The target is a DUF4258 domain-containing protein from the Microgenomates group.

Target sequence: MVLKIIFTKHAKEVKFPLLAKHGFRLTEANVVVAINSPDHEDKDTEPPNVIASKSFDRRHVLRVVYKKEGDIIKVITFYPAEKGRYY

Starting antibody Fv, with VH and VL each numbered sequentially: VH: EVQLLESGGGLVQPGGSLRLSCAASGFGFDISTMSWVRQAPGKGLEWVSSIESVAQLIYYADSVKGRFTISRDNSKNTLYLQMNSLRAEDTAVYYCARTPEFPRRPEEATVVWGQGTTVTVSS VL: QAVLTQPASLSASPGASASLTCTLRSGINVGRKLIYWYQQKPGSPPQYLLRYESDSDKQQGSGVPSRFSGSKDASANAGILLISGLQSEDEADYYCMIVHNHRDVFGGGTKLTVL

The two are predicted to dock like this:
């Protein structure tokens, strides 16, 4: 079963424009891919939140913080990071 | 040019409170994770707390958890540390620091430390 | 067990090389970790020197001389800061740092003396 992914108003209306202002062309599709096909998941540091990481270029990963609420996945925030910094 | 300037340090008695500020300029503060790092006299560097760009993720060292609160005001490019229930072992120079998480160009890759602000907790 | 271990002190002669080690705790593999290095002189804030993951993924701090370089010793599970052509101004405290469990973890620091 594919759970419905919902972005918070702040994540959608603040984070995407903020990243674009700083030159990152990240989309909702990139975030969805990271959640559904992560290279790495951290379920232990911020329960009940999950931190999914997915490479999007040679030097960077997209990190996505989300949680399950029933049948939905709520995206709390996301940010790019340099490879090797967190895992 | 990236600059960080701390303020708000001082002499305070045990159990007291202080609020530190860090004014930032020259980088995308609003997409940066920011940290406080302290150094007790004659000791090494100790990480205190970090806060994600939109304050959805906040982490504390165990030694300060429950007593210190990190916050940020992205409209003012300012990082804060509210320190309550201060103890003698909190005596240190407190540094504001930015470690670039995703540098794209060499000038964006520079880790910057502020000059520090001194907190002395003494009877 | 400390997450990062550095020797407390190291001495070397002017013009020689110094190899400063930063050993990761068993259970944390140095292989893919990004290791940050800082220099601190008395009375001053720390200053960023460089970060190192691999020879293809490294970054020198602005204005940091090329005689400072990073590497890793996988058999020792350690990051290494190499300072070649030592000068008297290199006398300082040196700290390594990694992010571990979302926390910035510093080594205890090495005091380098140039004699």
């Amino acid at each position: 079963m594919v759970l419905k992914i919902i972005f918070t108003k702040h994540a959608k209306e603040v984070k995407f424009p903020l990243l674009a202002k700083h030159g990152f062309r990240l989309t909702e599709a990139n975030v969805v891919v990271a959640i559904n096909s992560p290279d790495h998941e951290d379920k232990d540091t911020e329960p009940p939140n999950v931190i999914a990481s997915k490479s999007f270029d040679r030097r960077h990963v997209l990190r996505v913080v989300y949680k399950k609420e029933g049948d939905i996945i709520k995206v709390i925030t996301f940010y790019p990071a340099e490879k090797g910094r967190y895992y | 040019e990236v600059q960080l300037l701390e303020s708000g340090g001082g002499l305070v008695q045990p159990g007291g409170s202080l609020r530190l500020s860090c004014a930032a300029s020259g980088f995308g503060f609003d997409i940066s994770t920011m940290s406080w790092v302290r150094q007790a006299p004659g000791k090494g560097l100790e990480w205190v707390s970090s806060i994600e760009s939109v304050a959805q993720l906040i982490y504390y060292a165990d030694s300060v958890k429950g007593r210190f609160t990190i916050s940020r005001d992205n409209s003012k490019n300012t990082l804060y540390l509210q320190m309550n229930s201060l103890r003698a072992e909190d005596t240190a120079v407190y540094y504001c620091a930015r470690t670039p998480e995703f540098p794209r160009r060499p000038e964006e890759a520079t880790v910057v430390w502020g000059q520090g602000t001194t907190v002395t907790v003494s009877s | 067990q400390a997450v990062l271990t550095q020797p407390a002190s190291l001495s070397a002669s002017p013009g020689a090389s110094a190899s400063l080690t930063c050993t990761l705790r068993s259970g944390i593999n140095v292989g893919r970790k990004l290791i940050y290095w800082y220099q601190q002189k008395p009375g001053s804030p720390p200053q960023y020197l460089l970060r190192y993951e691999s020879d293809s993924d490294k970054q020198q701090g602005s204005g940091v001389p090329s005689r400072f370089s990073g590497s890793k010793d996988a058999s020792a599970n350690a990051g290494i800061l190499l300072i070649s052509g030592l000068q008297s101004e290199d006398e300082a405290d040196y700290y390594c740092m990694i992010v571990h469990n979302h926390r910035d973890v510093f080594g205890g620091g090495t005091k380098l003396t140039v004699l």

All structures and outcomes here are computed, from predicted complexes assessed at the interface, and none is measured.

VH phenylalanine 102 to leucine, in CDR-H3, is evaluated for its effect on binding, and the predicted call is neutral. Leucine rests against target Phe24, His60 and Pro80 just as the ring does, while VH Leu57 loses touch with target Val65. This patch seems to accept a hydrophobic side chain that is not aromatic. The starting design remains the current lead.

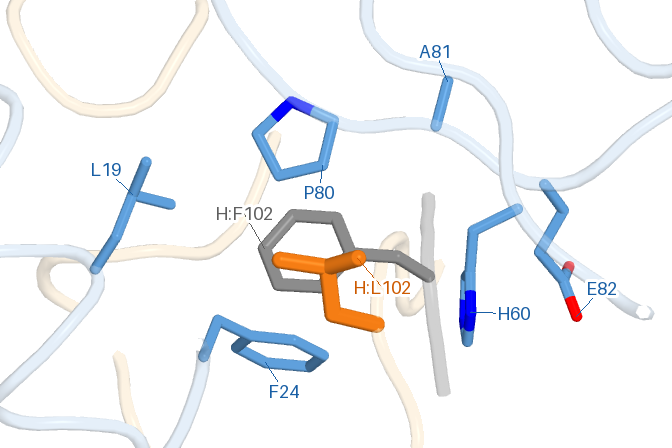
VH phenylalanine 102 to leucine, with the old side chain gray, the new one orange, and target residues including Phe24, His60 and Pro80 blue. Only one of the repeated predictions is pictured each time, with dashes for its possible hydrogen bonds; a bond that most other predictions lack is treated as absent in the text.

The VH glutamine 56 to aspartate design, modelled with the target, is seemingly a weaker binder than the current lead. In CDR-H2, Gln56 lies against target Ile76 and Thr77. The mutant cannot be placed reliably, so it is only an inference that a shorter, charged side chain suits this surface poorly.

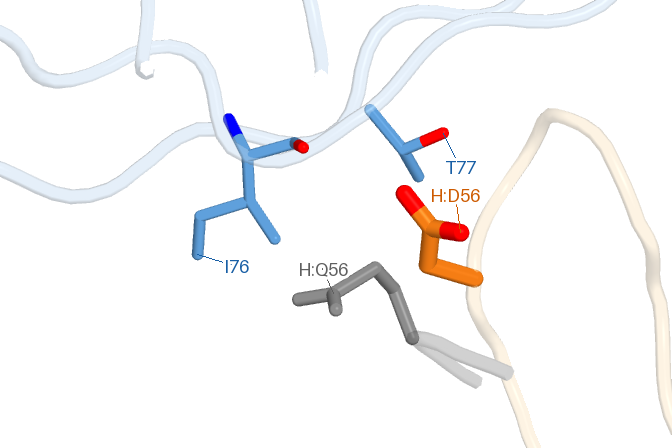
VH glutamine 56 to aspartate, overlaid on the current lead's pose beside target Ile76 and Thr77.

For VH glutamate 101 to lysine, the computed verdict is detrimental. This CDR-H3 glutamate makes a backbone-to-backbone hydrogen bond with target Glu82, and the lysine design yields no trustworthy pose for comparison. A positive charge may be unwelcome near target Arg85. The glutamate stays.

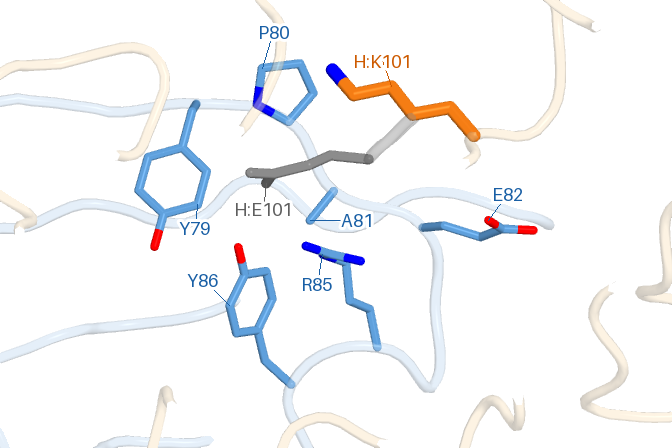
VH glutamate 101 to lysine, superimposed on the current lead's pose near target Glu82, Arg85 and Tyr86.

VH aspartate 30 to tryptophan appears highly detrimental to predicted binding and is dropped. From CDR-H1, Asp30 meets a target helix, touching Leu18, forming a salt bridge with Lys21 and hydrogen bonding to His22. The mutant's placement is uncertain, but the bulky indole may be too large to fit against that helix.

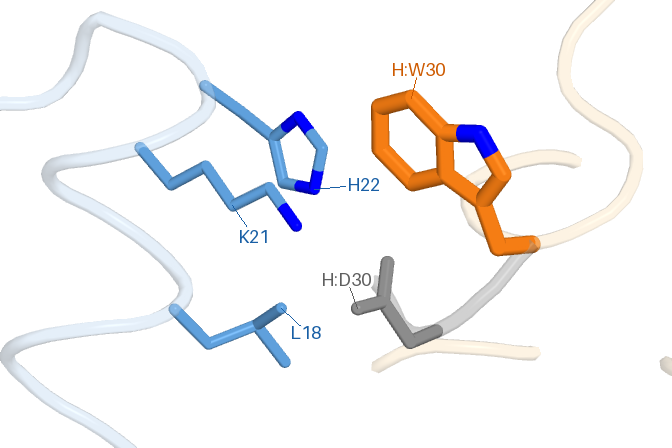
VH aspartate 30 to tryptophan, with target Leu18, Lys21 and His22.

VL histidine 102 to isoleucine, in CDR-L3, is assessed, and the computed call is neutral. Isoleucine keeps the packing against target Thr45 and Tyr86 but cannot make histidine's hydrogen bond to target Asp42. The bond from VH Tyr59 to target Glu46 also goes. Neither bond seems essential, and the current lead is unchanged.

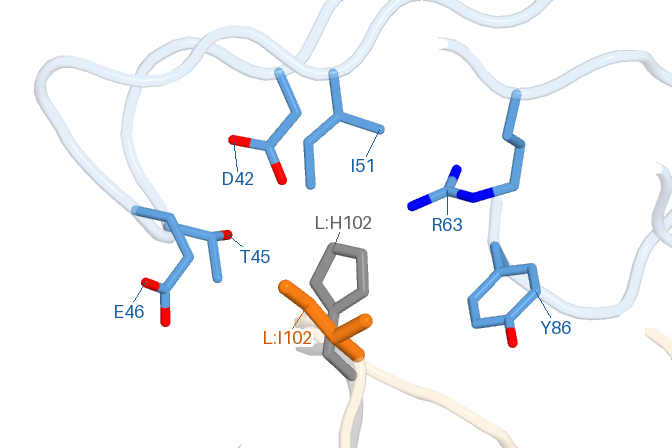
VL histidine 102 to isoleucine, with target Asp42, Thr45, Glu46 and Tyr86.

Modelled in the complex, the VL histidine 102 to asparagine design is seemingly a stronger binder. Asparagine trades histidine's contacts with target Asp42, Thr45 and Tyr86 for a hydrogen bond to Arg63 on a target strand, and VH Tyr59 again loses its bond to target Glu46. The small amide may suit the arginine as a hydrogen bond acceptor, a role isoleucine cannot fill. This design becomes the current lead.

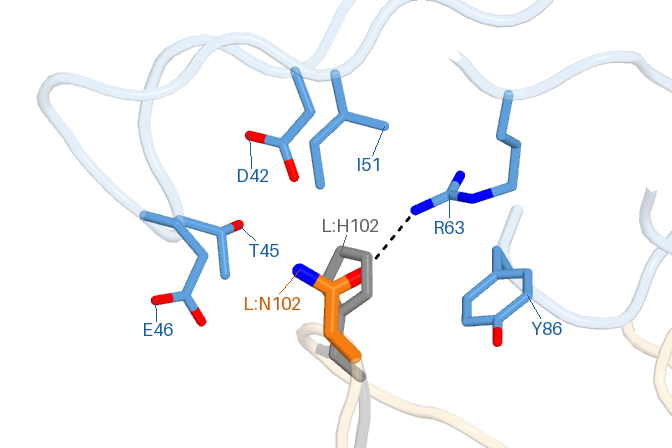
VL histidine 102 to asparagine, with target Asp42, Thr45, Arg63 and Tyr86.

VH glycine 28 to proline and VH aspartate 30 to glutamate are scored together; the predicted verdict is beneficial. Glu30 retains aspartate's interactions with target Leu18, Lys21 and His22 and adds packing against His22, which Pro28, like the glycine, only grazes. Proline may stiffen CDR-H1, or the longer acid may reach the helix more comfortably, but their contributions cannot be separated. Both join the current lead.

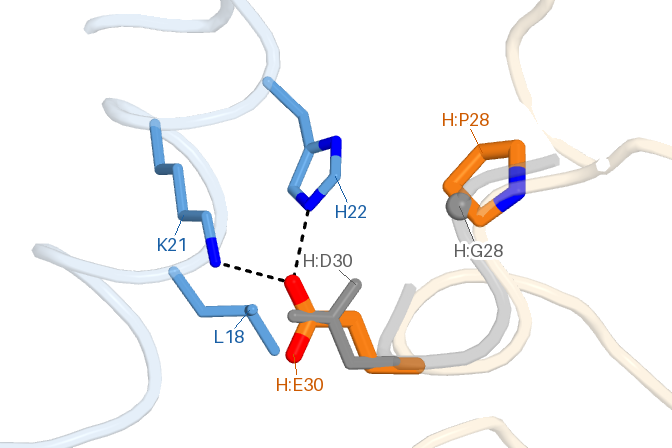
VH glycine 28 to proline and aspartate 30 to glutamate, with target Leu18, Lys21 and His22.

VL glutamate 53 to leucine appears inconsequential for modelled binding. The CDR-L2 glutamate has no consistent partner on the target, whereas leucine leans on Lys83 in a target loop. Contact with a flexible lysine probably buries too little to matter, and the mutation is not kept.

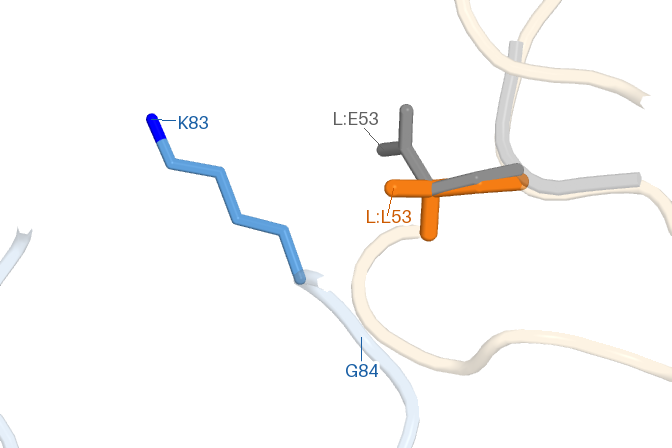
VL glutamate 53 to leucine, with target Lys83 and Gly84.

VL aspartate 57 to asparagine, also in CDR-L2, is evaluated, and the predicted call is neutral. Removing the charge replaces a salt bridge to target Arg58 with a hydrogen bond to the backbone of target Lys83, and VL Arg51 stops packing against target Glu82. One polar interaction may roughly pay for the other. The current lead keeps Asp57.

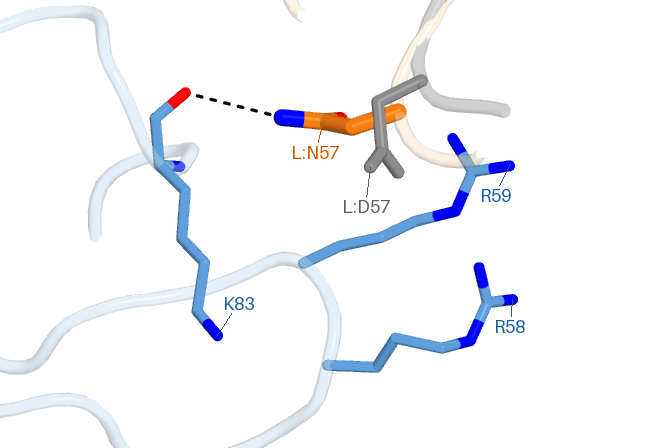
VL aspartate 57 to asparagine, with target Arg58, Arg59 and Lys83.

The VH glutamate 52 to isoleucine design, modelled with the target, seemingly binds more strongly. This CDR-H2 position gives up a salt bridge with target Lys15 and settles against target Tyr79 and Tyr86. Elsewhere, VH Tyr59 regains its hydrogen bond to target Glu46 and VH Phe102 exchanges target Leu19 for Ala81, while VL Arg103 loses a salt bridge to target Glu46. A branched hydrocarbon plausibly suits the tyrosine rings better than a carboxylate does. The mutation is carried into the current lead.

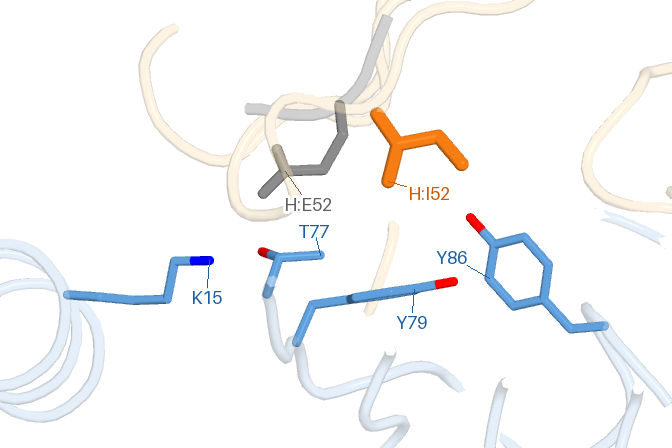
VH glutamate 52 to isoleucine, with target Lys15, Thr77, Tyr79 and Tyr86.

VL glutamate 53 to leucine is scored on this new background; the computed verdict is inconsequential. Where glutamate makes no lasting contact, leucine now touches target Lys83 and Gly84. VL Arg32 gains a hydrogen bond to target Tyr87 and VH Phe102 recovers target Leu19, but VH Glu101 loses its packing against target Arg85. Extra contact with this loop again seems to add little, and Glu53 stays.

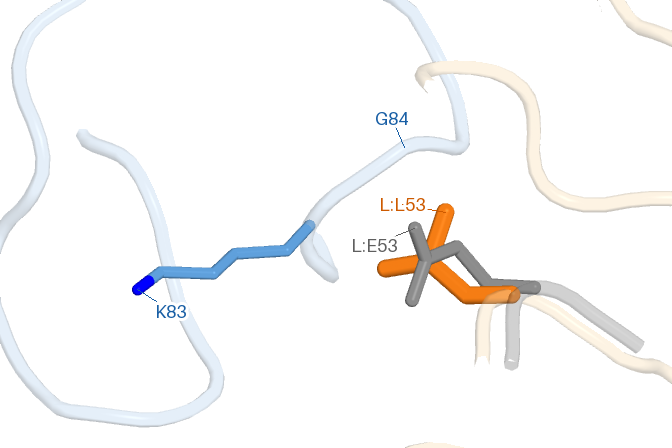
VL glutamate 53 to leucine, shown beside target Lys83 and Gly84.

VH isoleucine 31 to leucine, combined with VH glutamate 101 to tyrosine, appears detrimental to predicted binding. In CDR-H1, Leu31 keeps target His22 but loses Leu18. Tyr101 lies against target Tyr79 and Pro80, giving up what glutamate holds in the current lead: the backbone bond to target Glu82, a salt bridge to Arg85 and a hydrogen bond to Tyr86. VH Pro103 also loses its backbone bond to target His60, although VL Asp104 picks up a salt bridge to target Arg85. Losing the acid's network is a plausible cause, in line with the lysine design, but either mutation could contribute. Neither is kept.

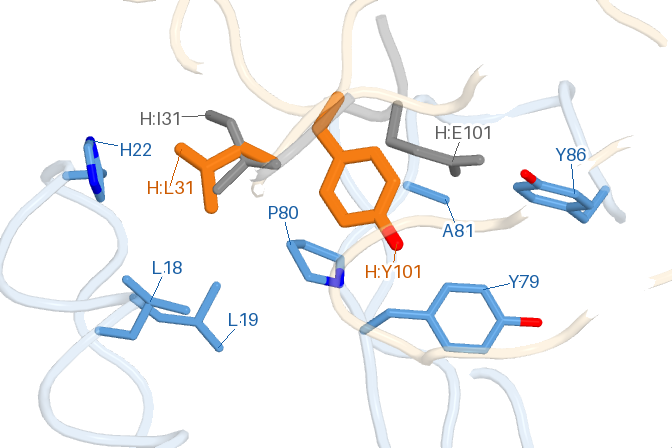
VH isoleucine 31 to leucine and glutamate 101 to tyrosine, with target Leu18, His22, Tyr79, Pro80 and Tyr86.

VL arginine 32 to leucine, in CDR-L1, is assessed for binding, and the modelled call is neutral. Both side chains merely brush target Gly84 and Tyr87, which probably explains why the charge makes so little difference. The current lead stands.

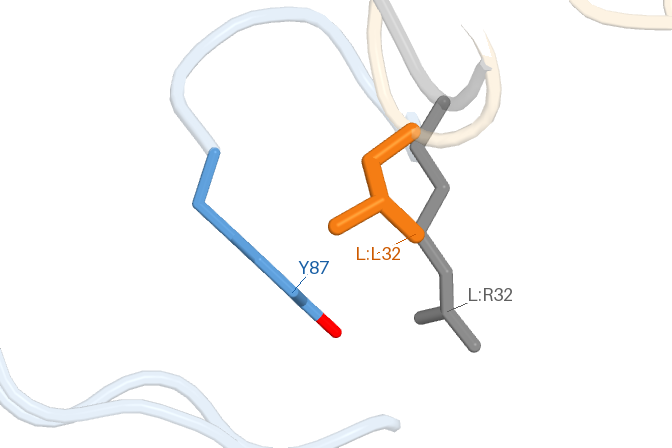
VL arginine 32 to leucine, with target Tyr87.

The VH glutamate 30 to methionine design, modelled in the complex, is seemingly no different as a binder. Methionine only skims target Leu18 and forfeits the salt bridge to Lys21 and the hydrogen bond to His22. Among other shifts, VH Glu101 gains contact with target Tyr79, and VL Asn102 swaps its hydrogen bond to that tyrosine for one to target Glu46. The contacts do not readily explain the tie, but it suggests that an acid at VH 30 is dispensable here. Glu30 is retained.

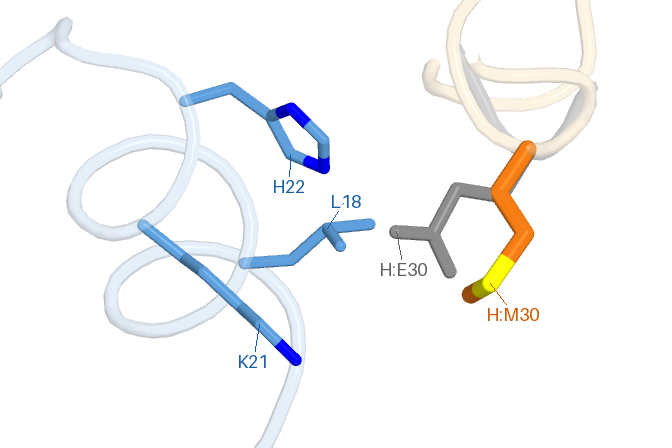
VH glutamate 30 to methionine, with target Leu18, Lys21 and His22.

For VL leucine 34 to tyrosine, in CDR-L1, the predicted verdict is inconsequential. Tyrosine preserves the packing along target Glu82, Gly84 and Arg85 and the main-chain bond to Gly84, and adds packing and a hydrogen bond at target Lys83. However, VH Arg104 and VL Lys33 lose bonds to the target backbone at His22 and Arg85 respectively, and VL Arg51 comes close to the like charge of target Arg59. Gains and losses may cancel, and Leu34 stays.

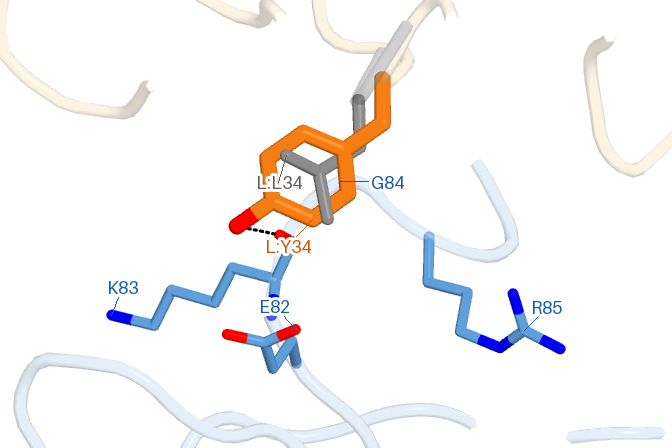
VL leucine 34 to tyrosine, with target Glu82, Lys83, Gly84 and Arg85.

VH glutamate 101 to aspartate appears to make no difference to computed binding. The shorter acid reproduces the backbone bond to target Glu82, the salt bridge to Arg85 and the hydrogen bond to Tyr86, while VH Arg104 moves its hydrogen bond from the backbone of target His22 to Gly23. The carboxylate seems to matter more than side chain length. The current lead keeps Glu101.

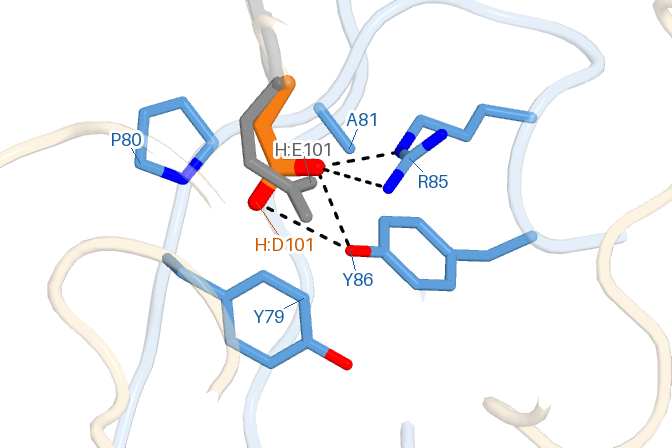
VH glutamate 101 to aspartate, with target Tyr79, Arg85 and Tyr86.

The best design overall carries VH glycine 28 to proline, VH aspartate 30 to glutamate, VH glutamate 52 to isoleucine and VL histidine 102 to asparagine. It is predicted to be far better than the start, and its interface is modelled with confidence.

Final sequence: VH: EVQLLESGGGLVQPGGSLRLSCAASGFPFEISTMSWVRQAPGKGLEWVSSIISVAQLIYYADSVKGRFTISRDNSKNTLYLQMNSLRAEDTAVYYCARTPEFPRRPEEATVVWGQGTTVTVSS VL: QAVLTQPASLSASPGASASLTCTLRSGINVGRKLIYWYQQKPGSPPQYLLRYESDSDKQQGSGVPSRFSGSKDASANAGILLISGLQSEDEADYYCMIVHNNRDVFGGGTKLTVL

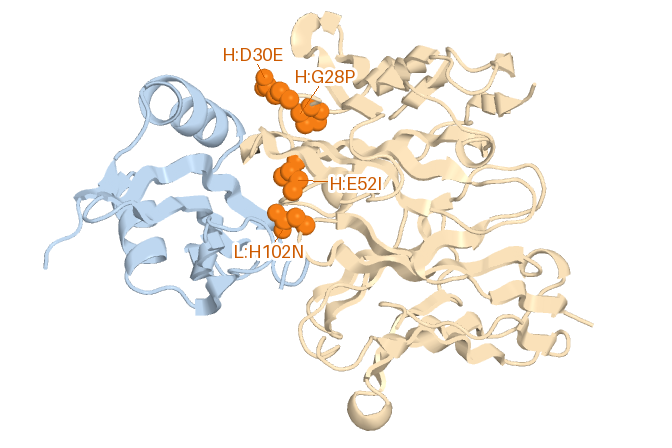
The whole final complex, with the target pale blue, the binder pale orange and the side chains that differ from the start as orange spheres.

The predictions favor a binder that grips the target from Tyr79 to Tyr86 with both hydrophobic and polar groups. They prefer isoleucine to glutamate at VH 52, against the two tyrosines, and want an acid of either length at VH 101, facing target Arg85 and Tyr86. At VL 102 they favor a small amide that can bond to target Arg63. VH 102 covers target Phe24 and Pro80 as phenylalanine or leucine, and VL 34 holds the backbone of target Gly84 as leucine or tyrosine. Beside the target helix bearing His22, VH Pro28 and Glu30 are favored as a pair, though methionine does about as well at VH 30.

The models disfavor tryptophan at VH 30 most strongly. They also count against aspartate at VH 56, lysine at VH 101, and tyrosine at VH 101 combined with leucine at VH 31. Adding contacts to target Lys83 from VL 34, 53 or 57 brings no predicted gain.